# Antibody Fv variants against a Croceicoccus N-acetyltransferase

Target, an N-acetyltransferase from Croceicoccus (residues unprefixed): MNLPPQLPCELAIITERLVLRPPRLGDFDEFYEAARSMPPIVRGSPPIDRGTAWAKFTRNCGLWALLGYGIFIVTDRRDGSYLGDTGLARFGRSIEAMNEAAEAAWVMLEKARRRGIAHEAAQAAHSWFFERFGPQRTICMIDPENAPSLSLAARLGYRPFGQGTHEGGDVILLERLT

Starting Fv (H: heavy, L: light, each numbered sequentially): VH: EVQLQQSGPVLVKPGASVKISCKASGYTITLYFLHWVRQSNGKSLEWIGRILDGFGIISYKHNFKDKASLTVDKSSSTAYMELHSLTSEDSAVYYCAREDGDYWGQGTTLTVSS VL: QAVVTQESALTTSPGETVTLTCRSSTGAVSDGEEFNWVQEKPDHLFTGLIAGTSERFPGVPARFSGSLIGDKAALTITGAQTEDEAIYFCALELPKEEVFGGGTKLTVL

Structure prediction before any mutation:
């Protein structure tokens, strides 16, 4: 039997403007460019290096195989261009509260960093997750100074449940109970 | 339809405090950032602060942190900005605006008489 | 402290393409900083046009487009109309605050 580490290539979520699909090996260069364009967690830090980006990318791919769910690549439905990633996974966090449920995450390229697009993608990923695995608590953690992510979390139905420290920075812990 | 309806014009003496309201309809006020901005002399805009009430998050521009206090009353779907220790320099039109500025209130004129 | 600079006034004609610009005093835009554009018409009527540098709000005519050119934000009106005569503000979004430009008065003759 051929069970490659690659993800099911026929899985896709189609929305009004977007296609969400599991990552493919060829997505790495655009994943890396998106990751290096993000504001650093610690102000003044250098952009993420390629090796660290590779470890995160391959982790995201491996989590699909281990969990049966994971982080989707988000593409523009009309031209297939890379817009970012979003989904739910379990990341083995040092903060124990963050290991109690599936954790939502999202990273969008600057050109797609709109609440409308990010919300459409994240909502679709949540809906897919609930249809497949049933309604359940999900969680996320967000820098309290990240207003766009806080707004997105609020509209997705998240609410605060705690605080923590992640990679040297303060985070607010959020949960969605539906 | 999203609407932001502000309270009417106010005339006060220096040293007073005033509370300006912004009633939101067409969306859930606690789940969106609401910003406060003022316009002095008919052209300059100054950002004052923002509130995401559902998360208990309030931010102020440094020079307004002792001047302004932002609150939300969820039951009336109304945001408030209280302005303290008013001087003639605070005379302006004050606006509430949702999120990235997709919807704006009609403005509240504040006149502080010398 | 960032200062955001806009042209004070521009004049165009119906059907012409006009570009308004917006520049931060730092001269550099770090990743994650974005510009919003707002239109003010007479009697304090503010209407949002563009968020996130390039995303039109729903209902905003397609003739309005936003972009980032080097260290400047640009609002382009392709095929200006007389109703576009207004004051246009840009706002720089920073992590803890927003900073508005002085506004550009656009005259359409």
């Amino acid at each position: 039997m051929n069970l490659p580490p690659q993800l099911p290539c026929e899985l896709a979520i189609i929305t009004e403007r977007l296609v969400l699909r599991p990552p493919r090996l060829g997505d790495f260069d655009e994943f890396y460019e998106a990751a290096r364009s993000m504001p650093p967690i610690v102000r003044g830090s250098p952009p993420i290096d390629r090796g660290t980006a590779w470890a995160k990318f391959t982790r995201n791919c491996g989590l699909w195989a281990l969990l049966g769910y994971g982080i989707f690549i988000v593409t523009d439905r009309r031209d297939g261009s890379y817009l970012g990633d979003t989904g739910l996974a379990r990341f083995g966090r040092s903060i124990e509260a963050m290991n109690e449920a599936a954790e939502a995450a999202w990273v969008m390229l600057e050109k797609a960093r709109r609440r409308g697009i990010a919300h459409e993608a994240a909502q679709a990923a949540h809906s897919w997750f609930f249809e497949r695995f049933g309604p359940q608590r999900t969680i996320c953690m967000i820098d309290p100074e990240n207003a766009p992510s806080l707004s997105l979390a609020a509209r997705l139905g998240y609410r605060p449940f705690g605080q923590g420290t992640h990679e040297g920075g303060d985070v607010i812990l959020l949960e969605r109970l539906t | 339809e999203v609407q932001l309806q502000q309270s009417g014009p106010v005339l006060v003496k220096p040293g007073a405090s005033v509370k300006i309201s912004c009633k939101a309809s067409g969306y859930t006020i606690t789940l969106y950032f609401l910003h406060w901005v003022r316009q002095s002399n008919g052209k300059s805009l100054e950002w004052i602060g923002r509130i995401l009430d559902g998360f208990g998050i309030i931010s102020y521009k440094h020079n307004f942190k002792d001047k302004a206090s932002l609150t939300v009353d969820k039951s009336s779907s109304t945001a408030y900005m209280e302005l303290h220790s008013l001087t003639s320099e605070d005379s302006a039109v004050y606006y509430c605006a949702r999120e990235d500025g997709d919807y704006w209130g009609q403005g509240t004129t504040l006149t502080v008489s010398s | 402290q960032a200062v955001v600079t806009q042209e004070s006034a521009l004049t165009t004609s119906p059907g012409e393409t006009v570009t308004l610009t917006c520049r931060s005093s730092t001269g550099a835009v770090s990743d994650g900083e974005e510009f919003n554009w707002v239109q003010e018409k007479p009697d304090h009527l503010f209407t949002g046009l563009i968020a996130g540098t390039s995303e039109r709000f729903p209902g905003v005519p397609a003739r309005f487009s936003g972009s980032l050119i080097g260290d400047k934000a640009a609002l382009t009106i392709t095929g200006a109309q007389t109703e576009d005569e207004a004051i246009y503000f840009c706002a720089l979004e920073l992590p803890k605050e927003e900073v508005f430009g002085g506004g550009t008065k656009l005259t359409v003759l």

All structures and binding effects described here were computed, and none is an experimental finding.

## 1. H:F55Y + L:D31N

H:Phe55, in CDR-H2, lay across a largely hydrophobic patch formed by Leu150, Ala153, Ala154, Tyr158, Pro160 and Leu174, while L:Asp31, in CDR-L1, rested against Ser37. With a hydroxyl added to the first and the charge removed from the second, predicted affinity fell sharply, and the starting Fv remained the working design. The variant could not be placed reliably on the target, leaving no contacts to show which replacement was responsible.

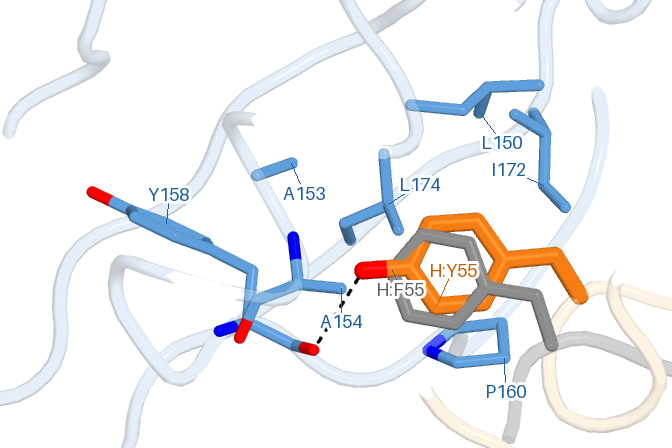
H:F55Y beside Leu150, Ala154, Tyr158 and Pro160, with the old side chain in gray, the new one in orange and target residues in blue. Each close-up shows one of several predicted models, with close polar atoms joined by dashes; the description keeps to bonds found in a majority of the models.

## 2. H:Y32W + L:P58K

H:Tyr32, in CDR-H1, leaned on Arg155, whereas L:Pro58, in CDR-L2, had no consistent partner on the target. The variant was predicted to bind more tightly and became the working design. H:Trp32 still met Arg155, and L:Lys58 made no lasting contact. The indole probably offered the arginine a broader face, although this pair alone could not separate the two effects.

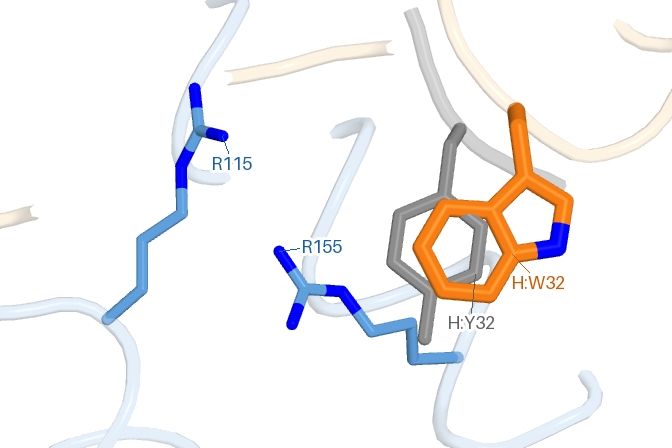
H:Y32W with Arg115 and Arg155.

## 3. L:E34F + L:S54P

L:Glu34, in CDR-L1, sat against Arg113, and L:Ser54, in CDR-L2, grazed Arg114. The predicted effect was negative, and neither replacement was kept. L:Phe34 stayed against Arg113, while L:Pro54 lost touch with the target. A nonpolar ring may have been poorly suited to this charged surface, or proline may have strained the loop.

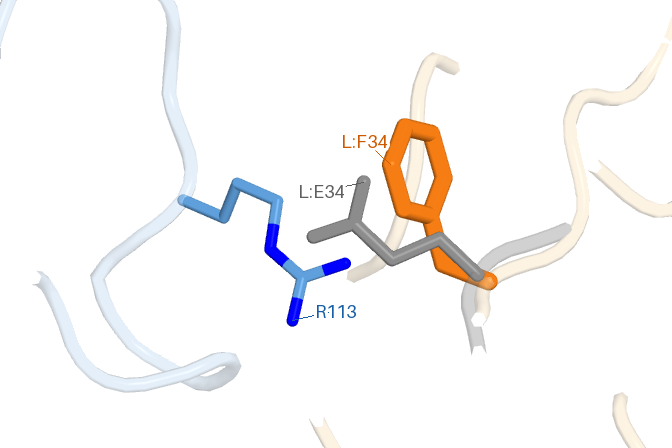
L:E34F near Arg113, with the earlier binder superimposed on the new pose.

## 4. H:W32Y

This replacement returned H:Trp32, which lay against Arg155, to tyrosine while leaving L:Lys58 in place. Predicted affinity was much lower, so tryptophan stayed. Tyrosine still reached Arg155, but neighboring H:Phe33 lost its contact with Leu150. The single change isolated the value of tryptophan and suggested that the larger ring also helped seat CDR-H1 on the target helix.

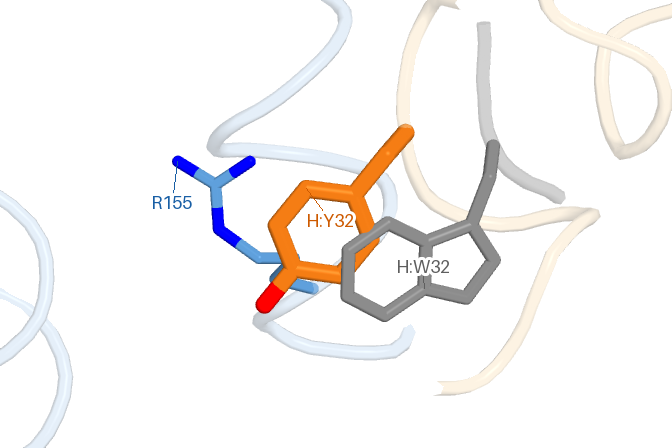
H:W32Y beside Arg155.

## 5. L:D31M + L:G32T

In the working design, these CDR-L1 neighbors only brushed the target, L:Asp31 at Glu110 and L:Gly32 at Glu110 and Arg113. Predicted affinity was essentially unchanged, and the pair was not carried forward. L:Met31 made glancing contacts with Ser37, Glu110 and Arg113, and L:Thr32 settled against Pro39. This loosely engaged stretch apparently had room for larger side chains but gained little from them.

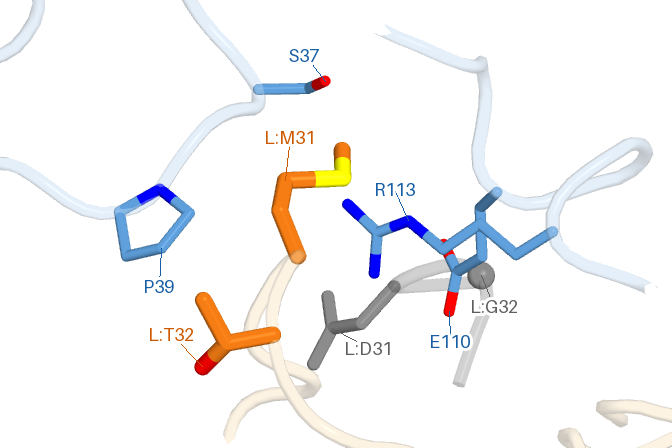
L:D31M + L:G32T with Ser37, Pro39, Glu110 and Arg113.

## 6. H:G54A

H:Gly54, in CDR-H2, made only a marginal contact with Pro160. Adding a methyl group was predicted to stabilize the complex, and alanine entered the working design. H:Ala54 lightly touched Ala154 and Arg159, and farther away L:Pro95 came to rest on Glu145. Such light local contacts hardly explained the gain. Alanine has less backbone freedom than glycine, so it may have steadied the loop and adjusted how the Fv sat.

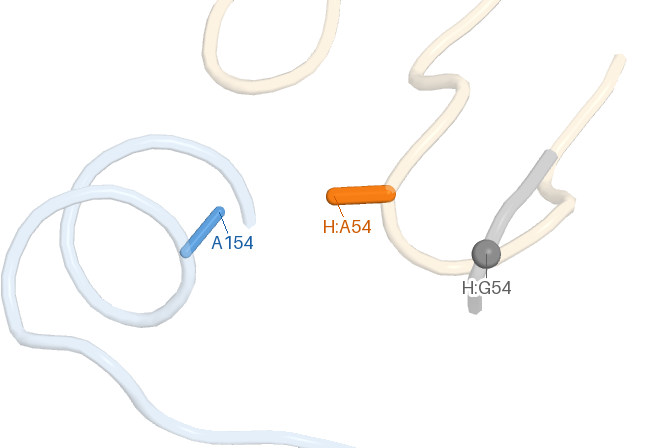
H:G54A next to Ala154.

## 7. H:L52Y + H:F55Y

Both CDR-H2 residues covered the hydrophobic patch, H:Leu52 at Leu150 and H:Phe55 across its whole width. With tyrosine at both positions, the Fv was predicted to bind far more weakly, and the variant was dropped. No dependable bound arrangement emerged. Two bulky phenols might have crowded each other around Leu150, but there were no contacts to confirm this.

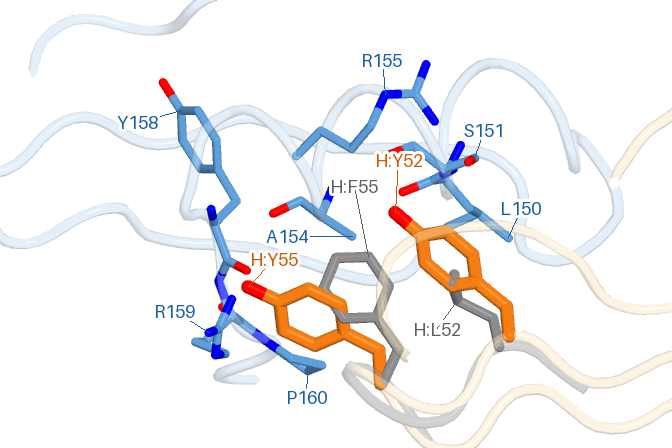
H:L52Y + H:F55Y overlaid on the earlier design's pose, near Leu150, Ser151, Ala154 and Tyr158.

## 8. H:D100E + L:T53E

H:Asp100, in CDR-H3, formed a salt bridge with Arg114, and L:Thr53, in CDR-L2, skimmed Glu110. The predicted effect was neutral, so the working design stood. H:Glu100 preserved the bridge and also lay along Arg114. L:Glu53 made a backbone hydrogen bond with Glu110 but brought two negative charges together. Nearby, L:Ser54 picked up Lys111, while L:Glu55 exchanged Lys111 for Arg115. The added contacts and the repulsion may have roughly cancelled.

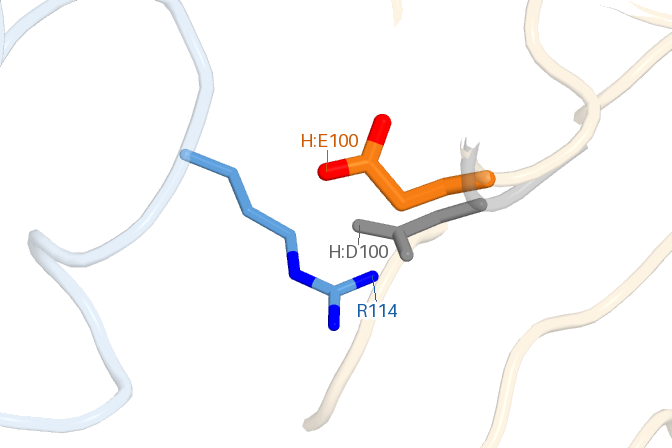
H:D100E with Arg114.

## 9. H:L52Q + L:G52P

H:Leu52 pressed against Leu150, and L:Gly52, in CDR-L2, just reached Glu110 and Arg114. The pair was predicted to destabilize the complex greatly and was set aside. H:Gln52 only grazed Leu150, Ser151 and Ala154. L:Pro52 gained firmer contacts with Glu110 and Arg113, and L:Glu34 no longer sat near the like-charged Glu110. Losing the leucine pairing to a polar amide seemed a likely cause, although proline could also have distorted a backbone that needed glycine.

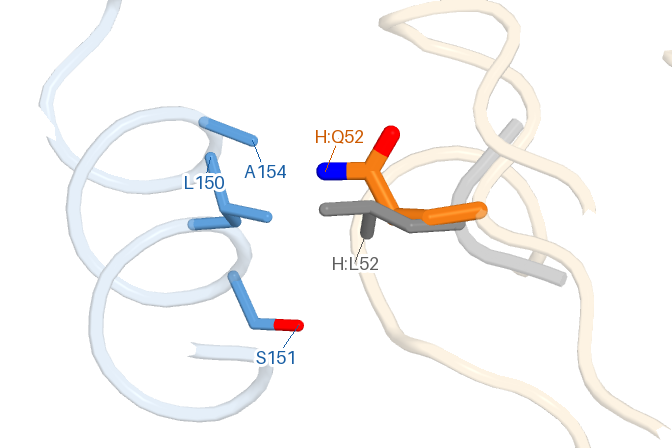
H:L52Q beside Leu150, Ser151 and Ala154.

## 10. H:F55V + L:K96R

H:Phe55 spanned the hydrophobic patch, and L:Lys96, in CDR-L3, lay against Glu145 in a salt bridge. Predicted affinity held about level, and neither replacement was adopted. L:Arg96 maintained the bridge. H:Val55 reached only Ala154 and Leu174, but its neighbors closed in: H:Leu52 on Ala154, H:Ala54 on Arg159 and H:Ile57 on Ile172. The loop as a whole appeared to compensate for the missing ring.

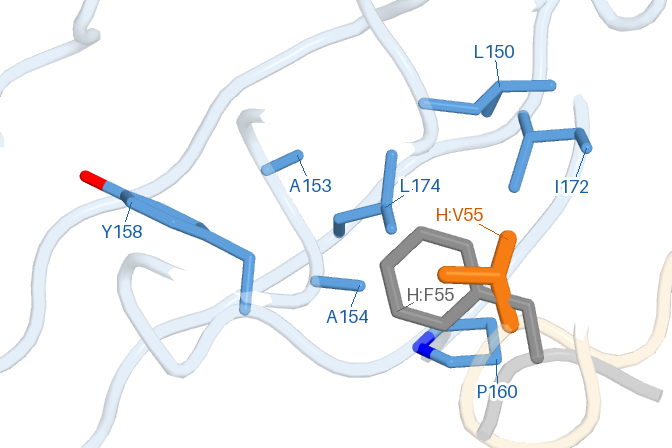
H:F55V with Leu150, Ala154, Pro160, Ile172 and Leu174.

## 11. H:E99T + L:P95Y

H:Glu99, in CDR-H3, made a hydrogen bond to Ser151 and a salt bridge with Arg155, while L:Pro95, in CDR-L3, nestled against Arg43 and Glu145. The predicted effect was strongly negative, and the working design was retained. The variant gave no trustworthy pose. Threonine is short and neutral and could not have reproduced the salt bridge, but a bulky tyrosine might equally have disrupted CDR-L3.

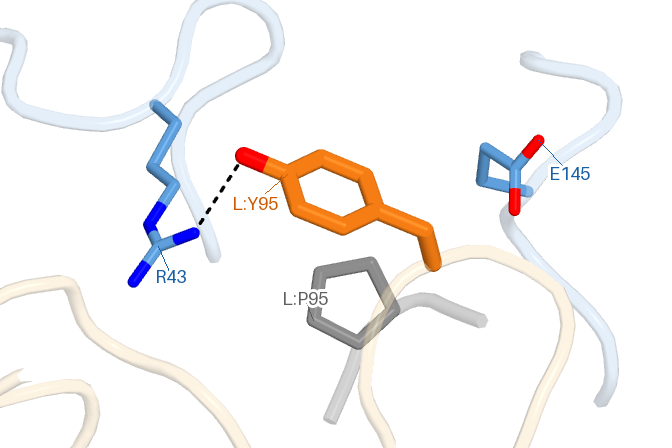
L:P95Y near Arg43 and Glu145.

## 12. L:P95D

Here L:Pro95, with its contacts to Arg43 and Glu145, was replaced alone. The variant was predicted to bind about as tightly as the working design, which kept its proline. L:Asp95 scarcely reached Arg43 and formed no salt bridge. Elsewhere, H:Leu52 gained contact with Ser151, and the close approach of L:Glu34 to Glu110 disappeared. Proline itself thus seemed dispensable, which pointed to the loss of H:Glu99 or the bulk of tyrosine in the preceding variant.

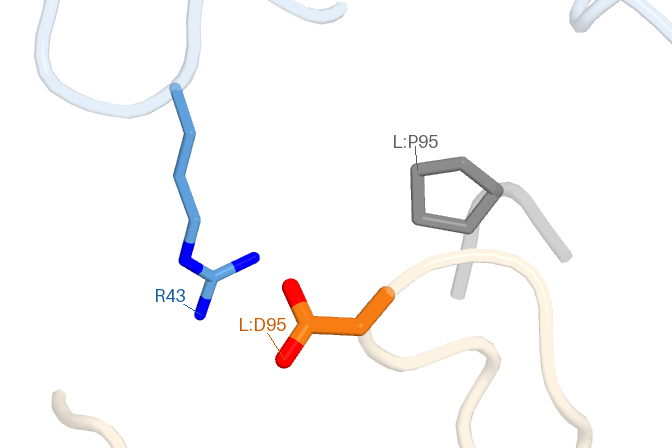
L:P95D beside Arg43, with the earlier binder superimposed on the new pose.

## 13. H:F55Y + L:R56H

H:Phe55, on the hydrophobic patch, again became tyrosine, this time alongside a change at L:Arg56, a CDR-L2 residue with no persistent target contact. Predicted affinity hardly moved, and the pair was not kept. H:Tyr55 covered most of the same patch, added Arg159 and hydrogen-bonded to the backbone of Ala154 and Tyr158. L:His56 made a backbone hydrogen bond with Arg115, and H:Leu52 reached Ser151. Tyrosine could therefore fit, suggesting that the losses in variants 1 and 7 depended on the accompanying replacement or the surrounding sequence.

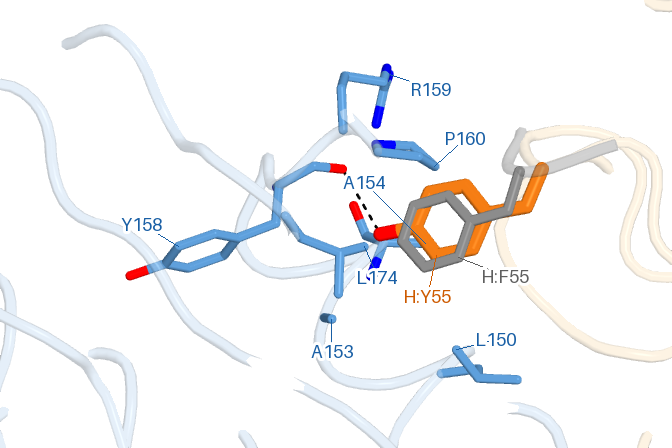
H:F55Y with Leu150, Ala154, Tyr158, Arg159 and Pro160.

## 14. H:L31E + L:E34K

H:Leu31, in CDR-H1, rested on Ala154 and made a backbone hydrogen bond with Ser151. L:Glu34 by now formed salt bridges with Arg113 and Arg114 but lay close to Glu110. Predicted affinity rose, and both replacements joined the working design.

H:Glu31 kept the leucine's contacts, extended along Arg155 and formed a salt bridge with Arg159. L:Lys34 gave up the arginine bridges and only brushed Glu110, against which L:Glu55 now settled. The gain may have come from the new charge pair, from relief of the repulsion at Glu110, or from both.

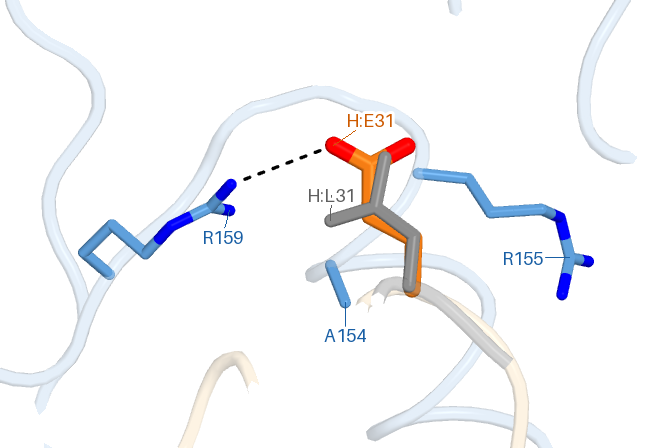
H:L31E with Ala154, Arg155 and Arg159.

## 15. L:E33Q

L:Glu33, in CDR-L1, formed a salt bridge with Arg43. Exchanging the acid for its amide had no appreciable predicted effect, and glutamate was retained. L:Gln33 made only faint contact with Arg43. The bridge apparently contributed little, as is common when water competes for both charges.

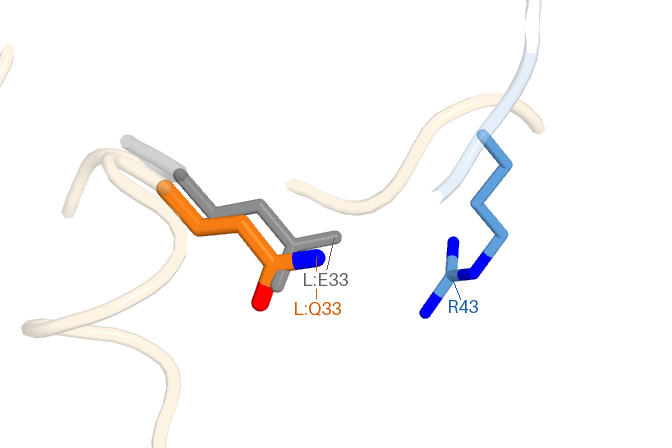
L:E33Q beside Arg43.

## The resulting design and what the target favors

The best design carried H:L31E + H:Y32W + H:G54A + L:E34K + L:P58K. Its predicted affinity was much higher than that of the starting Fv, and its interface was modelled with confidence.

Final sequence: VH: EVQLQQSGPVLVKPGASVKISCKASGYTITEWFLHWVRQSNGKSLEWIGRILDAFGIISYKHNFKDKASLTVDKSSSTAYMELHSLTSEDSAVYYCAREDGDYWGQGTTLTVSS VL: QAVVTQESALTTSPGETVTLTCRSSTGAVSDGEKFNWVQEKPDHLFTGLIAGTSERFKGVPARFSGSLIGDKAALTITGAQTEDEAIYFCALELPKEEVFGGGTKLTVL

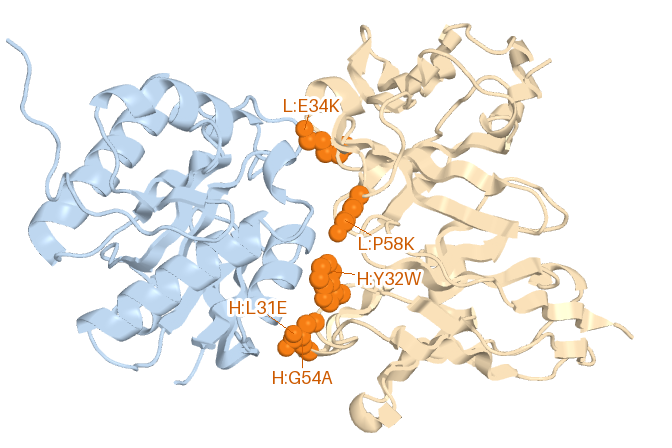
The whole final complex, with the target in pale blue, the binder in pale orange and side chains that differ from the start as orange spheres.

The predictions favored a heavy chain that covered the helix around Leu150 and Ala154, and the adjoining strands, with nonpolar side chains: H:Phe33, H:Leu52, H:Phe55 and H:Ile57. Position H:55 accepted valine or tyrosine in some combinations. The clearest individual preferences were for tryptophan over tyrosine at H:32, against Arg155, and for alanine over glycine at H:54.

Around that core, the favored design matched the target's charges, with H:Glu31 facing Arg159, H:Glu99 facing Arg155, an acid of either length at H:100 for Arg114, and lysine or arginine at L:96 for Glu145. Light-chain positions 31 to 33 appeared less demanding, although asparagine at L:31 was part of one large predicted loss.

The predictions argued for caution with polar or bulky replacements of H:Leu52, removal of the H:Glu99 charge, new prolines in CDR-L2, and aromatic rings at L:34 or L:95. Each accompanied lower predicted affinity, though always in a pair that left its own share uncertain.